Designing a nanobody against an acyl-CoA thioesterase

The starting design is a nanobody directed at an acyl-CoA thioesterase from an Ignavibacteriota bacterium. All structures and binding changes described here are computed predictions, not experimental observations.

Target sequence, possibly one domain of the protein: MDIEKFSQQITEEVKFHEVDMLGVCNNAVYLSYFEDARLKYLQNLSKKYKFKEFLQNESFVIIARNEIDYLNSSHLDDLLTVYTRIPKVSKSSFIFEHLVYRESDKTEIAKGSGVLVHINRNTKQSMLLPGEFHKAILDFEK

Starting nanobody: QVQLQESGGGLVQPGGSLRLSCAASGTILSIHAVGWYRQAPGKERELVASILRRGKPKYAESVEGRFTISRDNVKNTLYLQMNSLKPEDTAMYYCRDFDTNSWGQGTQVTVSS

Numbering runs sequentially along each chain rather than by an antibody scheme. The nanobody sits across the target's strands and a neighbouring loop. Its A33, L52 and F98 surround target L79. From CDR2, R53 hydrogen-bonds to target T11 and E13, while R54, K56 and K58 form salt bridges within an acidic patch of target E13, D77 and D78. From CDR3, R96 pairs with target E103, and F98 and N101 meet target T11 and Q9. Framework residues Y37, L47 and E44 hold the target loop at E103, S104 and K106.

1. R54D/F98Q ranks far below the start, which remains the running best. Binder R54 loses the positive charge that pairs with target E13 and D77, and F98 loses the ring resting on target T11 and L79. The variant cannot be placed reliably, so charge repulsion and lost packing are only plausible causes.

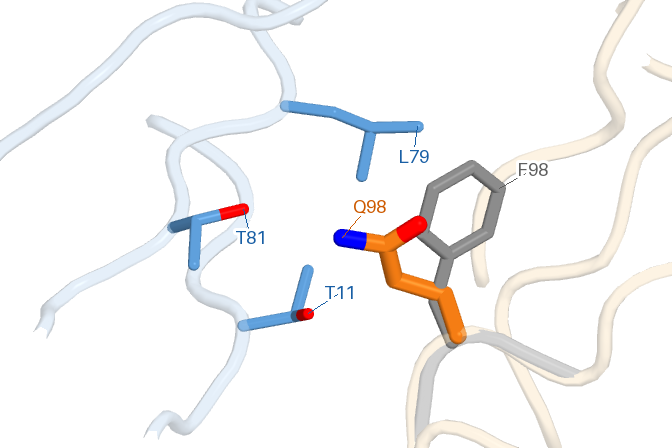
F98Q overlaid on the earlier pose, with the old side chain gray, the new one orange and target T11, L79 and T81 blue. Only one of the repeated predictions is pictured each time, with dashes for its possible hydrogen bonds; the text counts only contacts that most of the models share.

2. A33P/F98Q/N101L is predicted to be severely damaging and is dropped. Binder A33 and F98 normally cover target L79, and N101 hydrogen-bonds to target Q9. No dependable pose emerges. Proline may strain the backbone, glutamine is a poor hydrophobic partner and a leucine side chain cannot hydrogen-bond, so any of them could contribute.

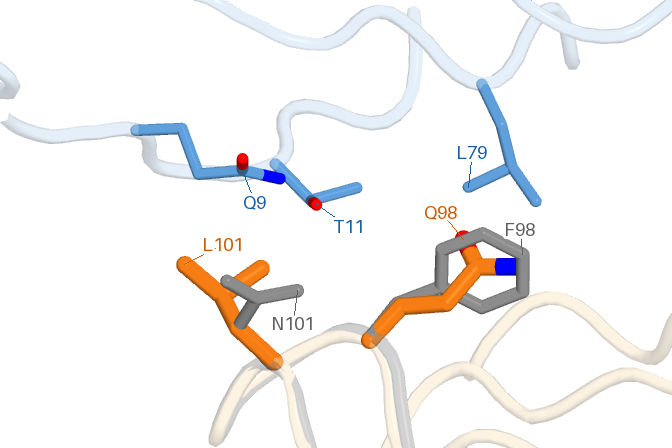
F98Q and N101L overlaid on the earlier pose, beside target Q9, T11 and L79.

3. I28T/R54S ranks higher and becomes the running best. Binder position 28 has no lasting target contact before or after. S54 only grazes target E13, giving up the arginine's salt bridges to E13 and D77. The contacts do not explain the gain, but those salt bridges appear dispensable.

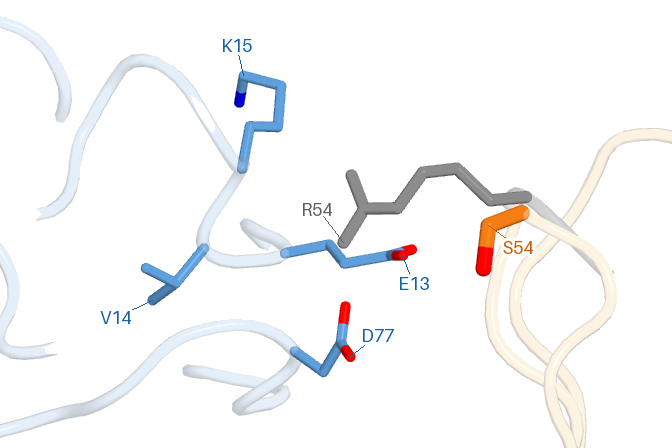
R54S near target E13, V14, K15 and D77.

4. R53I/N101Q is expected to hurt badly and is not kept. Binder R53 hydrogen-bonds to the backbone of target T11 and lies against E13, while binder N101 bonds to target Q9. The new placement is uncertain. Isoleucine probably suits this polar site poorly, though the round cannot separate the swaps.

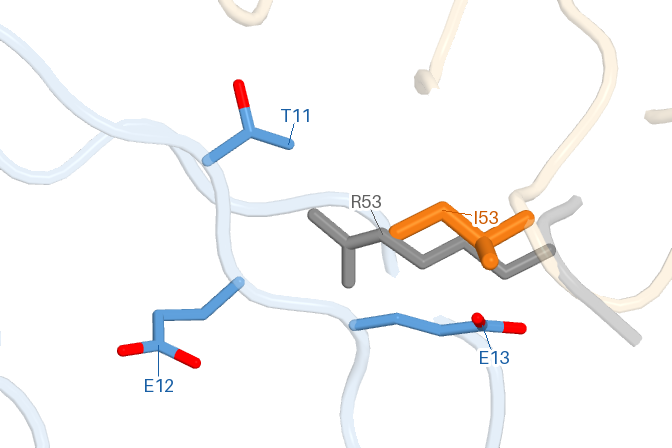
R53I beside target T11, E12 and E13.

5. S50F/N101Q is predicted to be advantageous, and both swaps are carried forward. Binder S50 has no steady partner, whereas F50 reaches target L79. Binder Q101 preserves the contacts with target Q9 and adds a hydrogen bond to T11. Better hydrophobic cover and a longer amide could each help, and R53I now looks the likelier culprit in round 4.

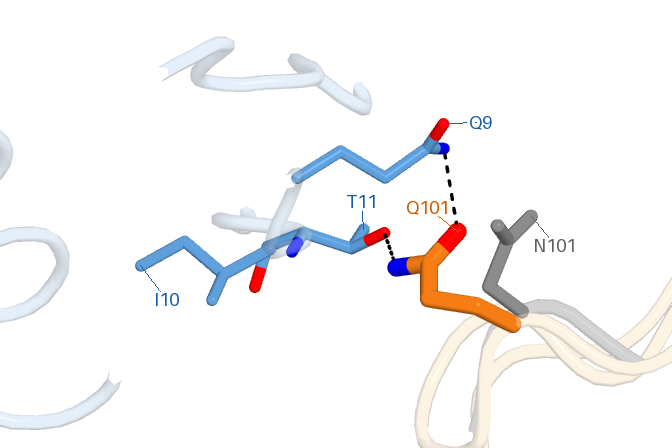
N101Q alongside target Q9, I10 and T11.

6. H32F/A33S/R53K ranks far lower than the running best. Binder position 32 stays off the target, and S33 gains a hydrogen bond to target E13. Binder K53 still touches E13 but lacks the arginine's salt bridge to it and its bond to the target T11 backbone. Those losses may outweigh the serine's new bond.

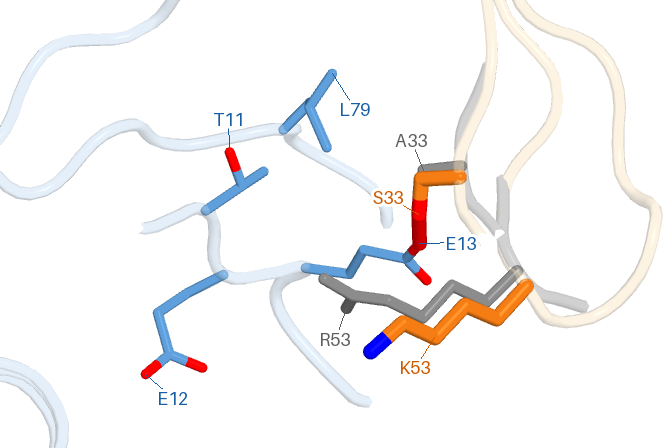
R53K and A33S with target T11, E12, E13 and L79.

7. F50L/K56D is predicted to do heavy damage and is discarded. The binder's ring on target L79 becomes a smaller side chain, and the lysine paired with target D77 becomes an acid. Repulsion is a reasonable guess, but there is no trustworthy pose to check it against.

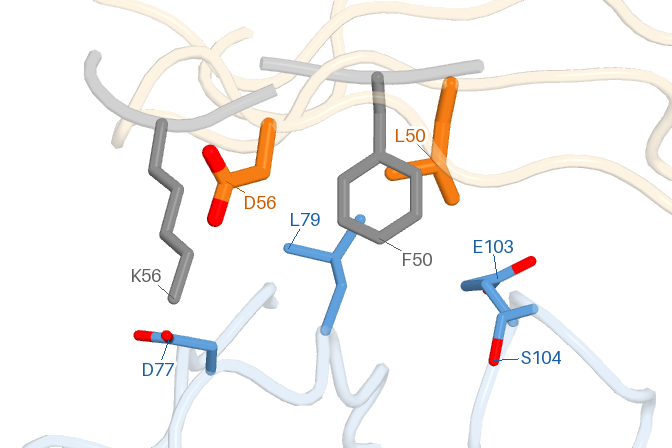
F50L and K56D with target D77, L79, E103 and S104.

8. With F50H/R53H, the design ranks lower, so the running best stands. Binder H50 still leans on target L79, though with a more polar ring. Binder H53 hydrogen-bonds to target E13 but loses the salt bridge and the bond to target T11. Histidine seems only a partial substitute at one or both sites.

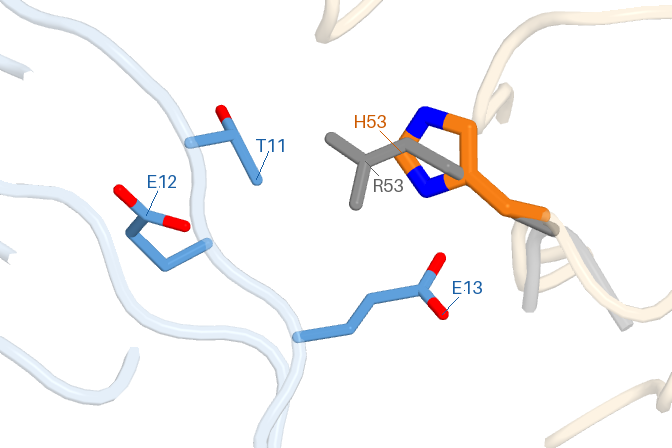
R53H beside target T11, E12 and E13.

9. S54Y/R96L/F98N is expected to hurt greatly and is set aside. Binder S54 has little contact to lose, but R96 pairs with target E103 and F98 covers target T11 and L79. The variant finds no convincing pose, perhaps because it offers a hydrocarbon to an acid and an amide to a leucine.

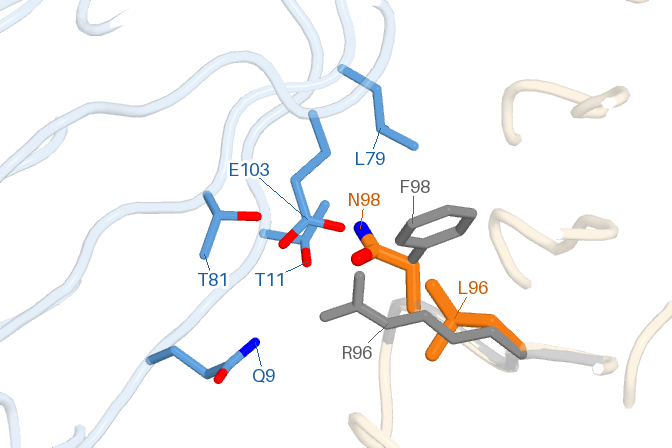
F98N and R96L overlaid on the earlier pose, near target Q9, T11, L79, T81 and E103.

10. F50L/R96Y ranks below the running best. Binder L50 maintains contact with target L79, but Y96 merely brushes target Q9 instead of pairing with E103, and binder Q101 loses its hydrogen bonds to target Q9 and T11. Contacts gained from binder L52 to target L79, and from binder K58 to target D77 and D78, apparently fail to compensate.

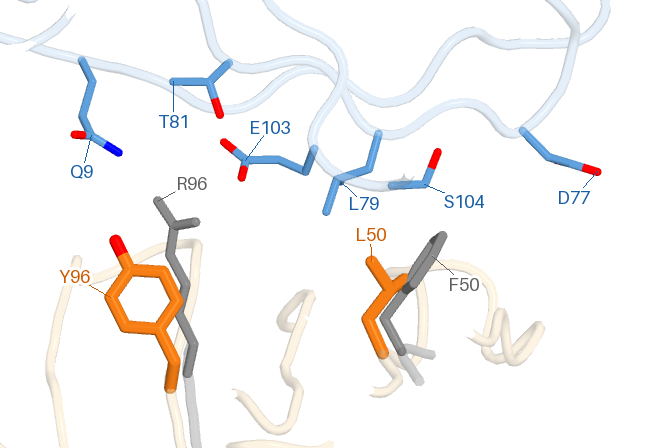
F50L and R96Y among target Q9, D77, L79, T81, E103 and S104.

11. A33E/S54N/F98I is predicted to be very damaging and is rejected. The nanobody adopts a different pose: its E33 pairs with target K48, I98 lies against target K47 and K48, and N54 has no stable contact. An acid near target E13 and the loss of the ring on target T11 and L79 may both disfavor the original site.

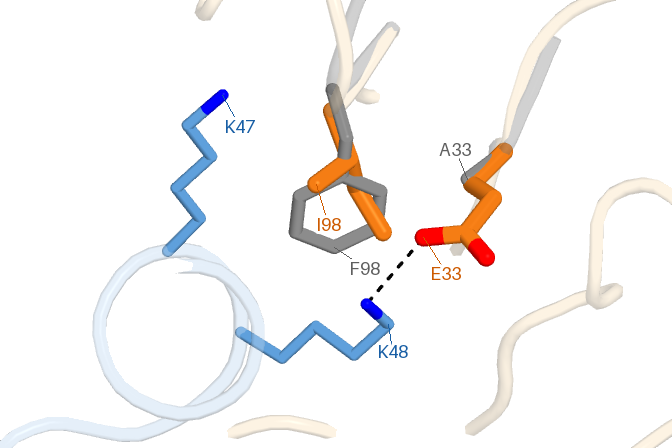
F98I and A33E near target K47 and K48, with the old binder overlaid on the new pose.

12. S54D/K58Y ranks much lower, leaving the running best unchanged. Binder S54 and K58 only skim target E13 and D77, so lost contacts explain little, and the new pose is unresolved. As in round 1, an aspartate at binder position 54 may be repelled by the acidic patch.

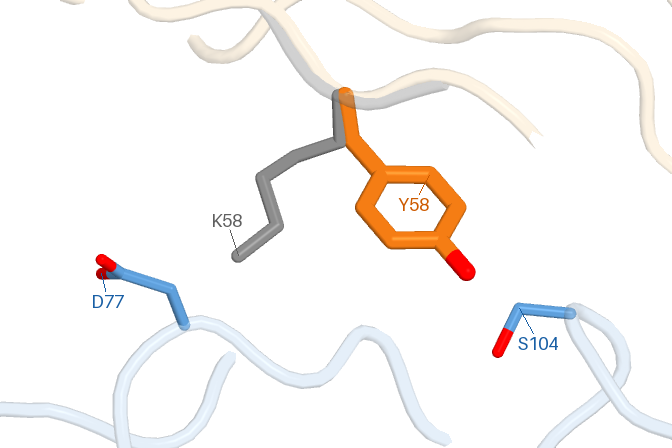
K58Y overlaid on the earlier pose, near target D77 and S104.

13. R53Q/K56Y/F98K is expected to hurt severely and is dropped. It removes the binder's positive charges facing target E13 and D77 and puts a charge where a ring covers target L79. Each looks like a chemical mismatch, although no reliable structure is available to support that reading.

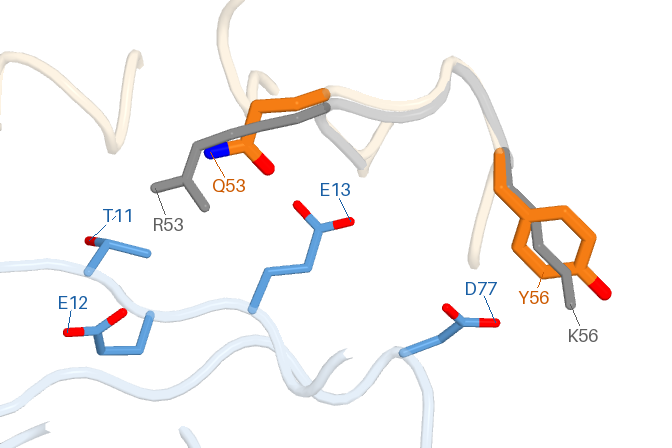
R53Q and K56Y overlaid on the earlier pose, with target T11, E12, E13 and D77.

14. I31T/H32F/A33S is expected to help and gives the new running best. Binder position 31 remains out of contact, but F32 now lies across target T11, E12 and E13. Where alanine made only glancing contact, binder S33 fits against target E13 and L79 and bonds to E13 through both backbone and side chain. These gains seem to outweigh the loss of the hydrogen bonds from binder R53 and F98 to target T11, and of R53's packing against target E13. Round 6 also contains H32F/A33S, so the accompanying swap, I31T here and R53K there, evidently matters.

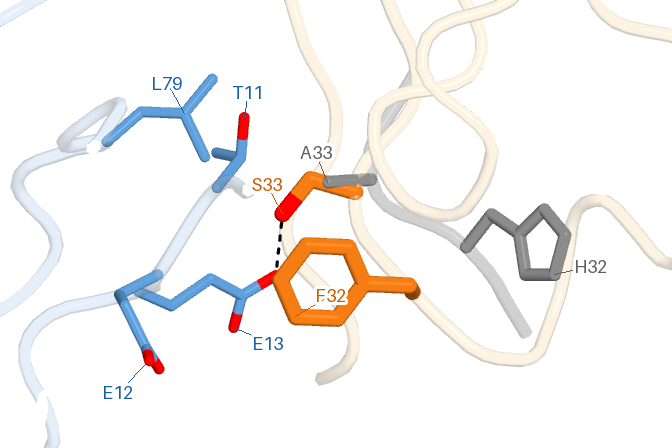
A33S and H32F with target T11, E12, E13 and L79.

15. F50W/K56N/K58H ranks far lower and is not retained. Binder W50 touches target S104 as well as L79, N56 loses the salt bridge to target D77, and position 58 stays marginal. Binder R53 and F98 recover some earlier contacts, but F32 lifts away from target T11, E12 and E13. The bulkier ring or the missing charge may shift how the nanobody sits.

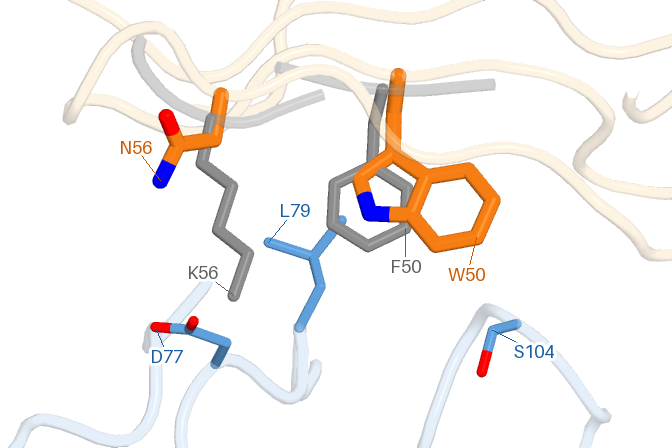
F50W and K56N beside target D77, L79 and S104.

16. V34T/R53K is predicted to be tolerated, with no clear gain, so the running best stays. Binder position 34 makes no steady contact either way, and K53 preserves the backbone hydrogen bond to target E13. Unlike in round 6, the arginine being replaced contacts the target only through its backbone, which probably explains why lysine serves.

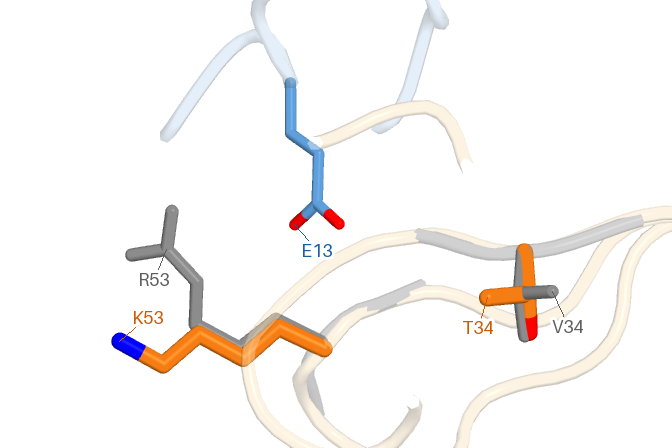
R53K and V34T with target E13.

17. R53P/R96G is predicted to be highly damaging and is discarded. Proline has no backbone NH and could disrupt the bond from binder position 53 to target E13, while glycine cannot replace the salt bridge from binder R96 to target E103. Both explanations are tentative because the variant has no well-defined pose.

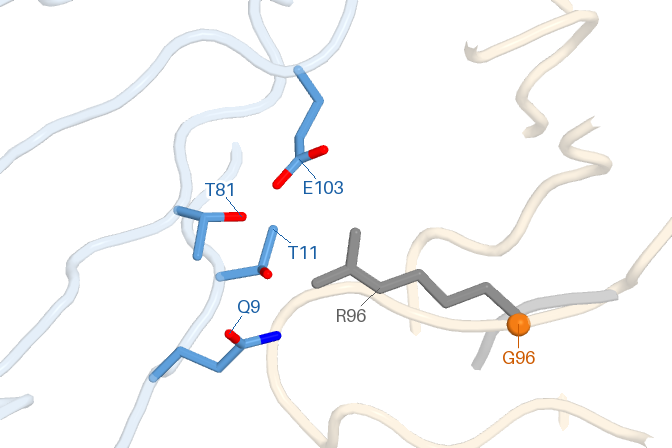
R96G overlaid on the earlier pose, near target Q9, T11, T81 and E103.

18. R53K/D99K ranks about level with the running best and is not adopted. Binder K53 again keeps the backbone bond to target E13. Neither aspartate nor lysine at binder position 99 engages the target consistently, which may be why reversing the charge matters so little.

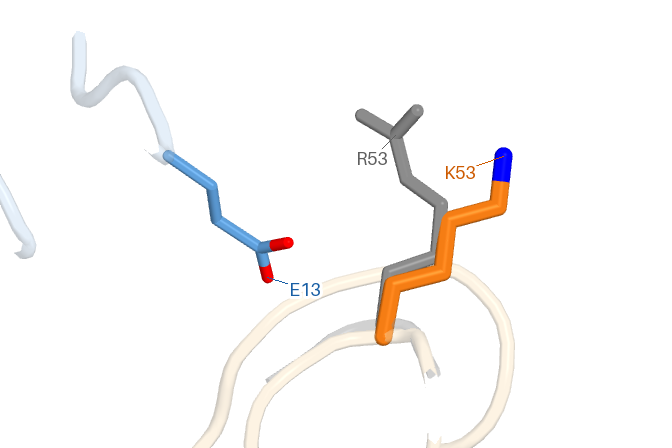
R53K next to target E13.

The best design overall comes from round 14. It carries I28T/I31T/H32F/A33S/S50F/R54S/N101Q, ranks far higher than the start and has a confidently predicted interface.

Final nanobody: QVQLQESGGGLVQPGGSLRLSCAASGTTLSTFSVGWYRQAPGKERELVAFILRSGKPKYAESVEGRFTISRDNVKNTLYLQMNSLKPEDTAMYYCRDFDTQSWGQGTQVTVSS

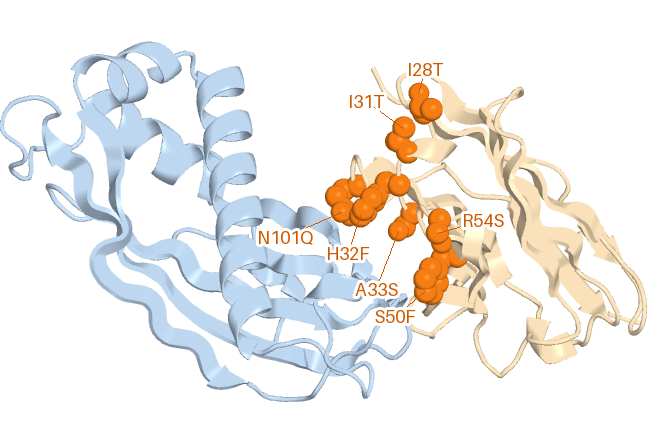
The final complex, with the target pale blue, the binder pale orange and side chains that differ from the start as orange spheres.

What does this target want from a binder? Since swaps always come in groups, preferences at single positions are inferences. The predictions favor phenylalanines at binder positions 50 and 98 around target L79, and another at 32 across target T11 to E13. Around target E13 they favor a small hydrogen-bonding serine at binder position 33, leucine at 52 and an available backbone at 53, where arginine or lysine serves once CDR1 is engaged. Binder Q101 supplies an amide that reaches target Q9 and T11. Complementary charges complete the interface: binder K56 with target D77, binder R96 with target E103, supported by binder Y37, and binder E44 with target K106.

The predictions disfavor designs that put acids at binder positions 33, 54 or 56, replace F98 or R96, or introduce proline at 33 or 53. They also give no automatic reward for size or charge pairing: the design with tryptophan at binder position 50 fares poorly, while a small serine suffices at 54 despite the salt bridges it gives up.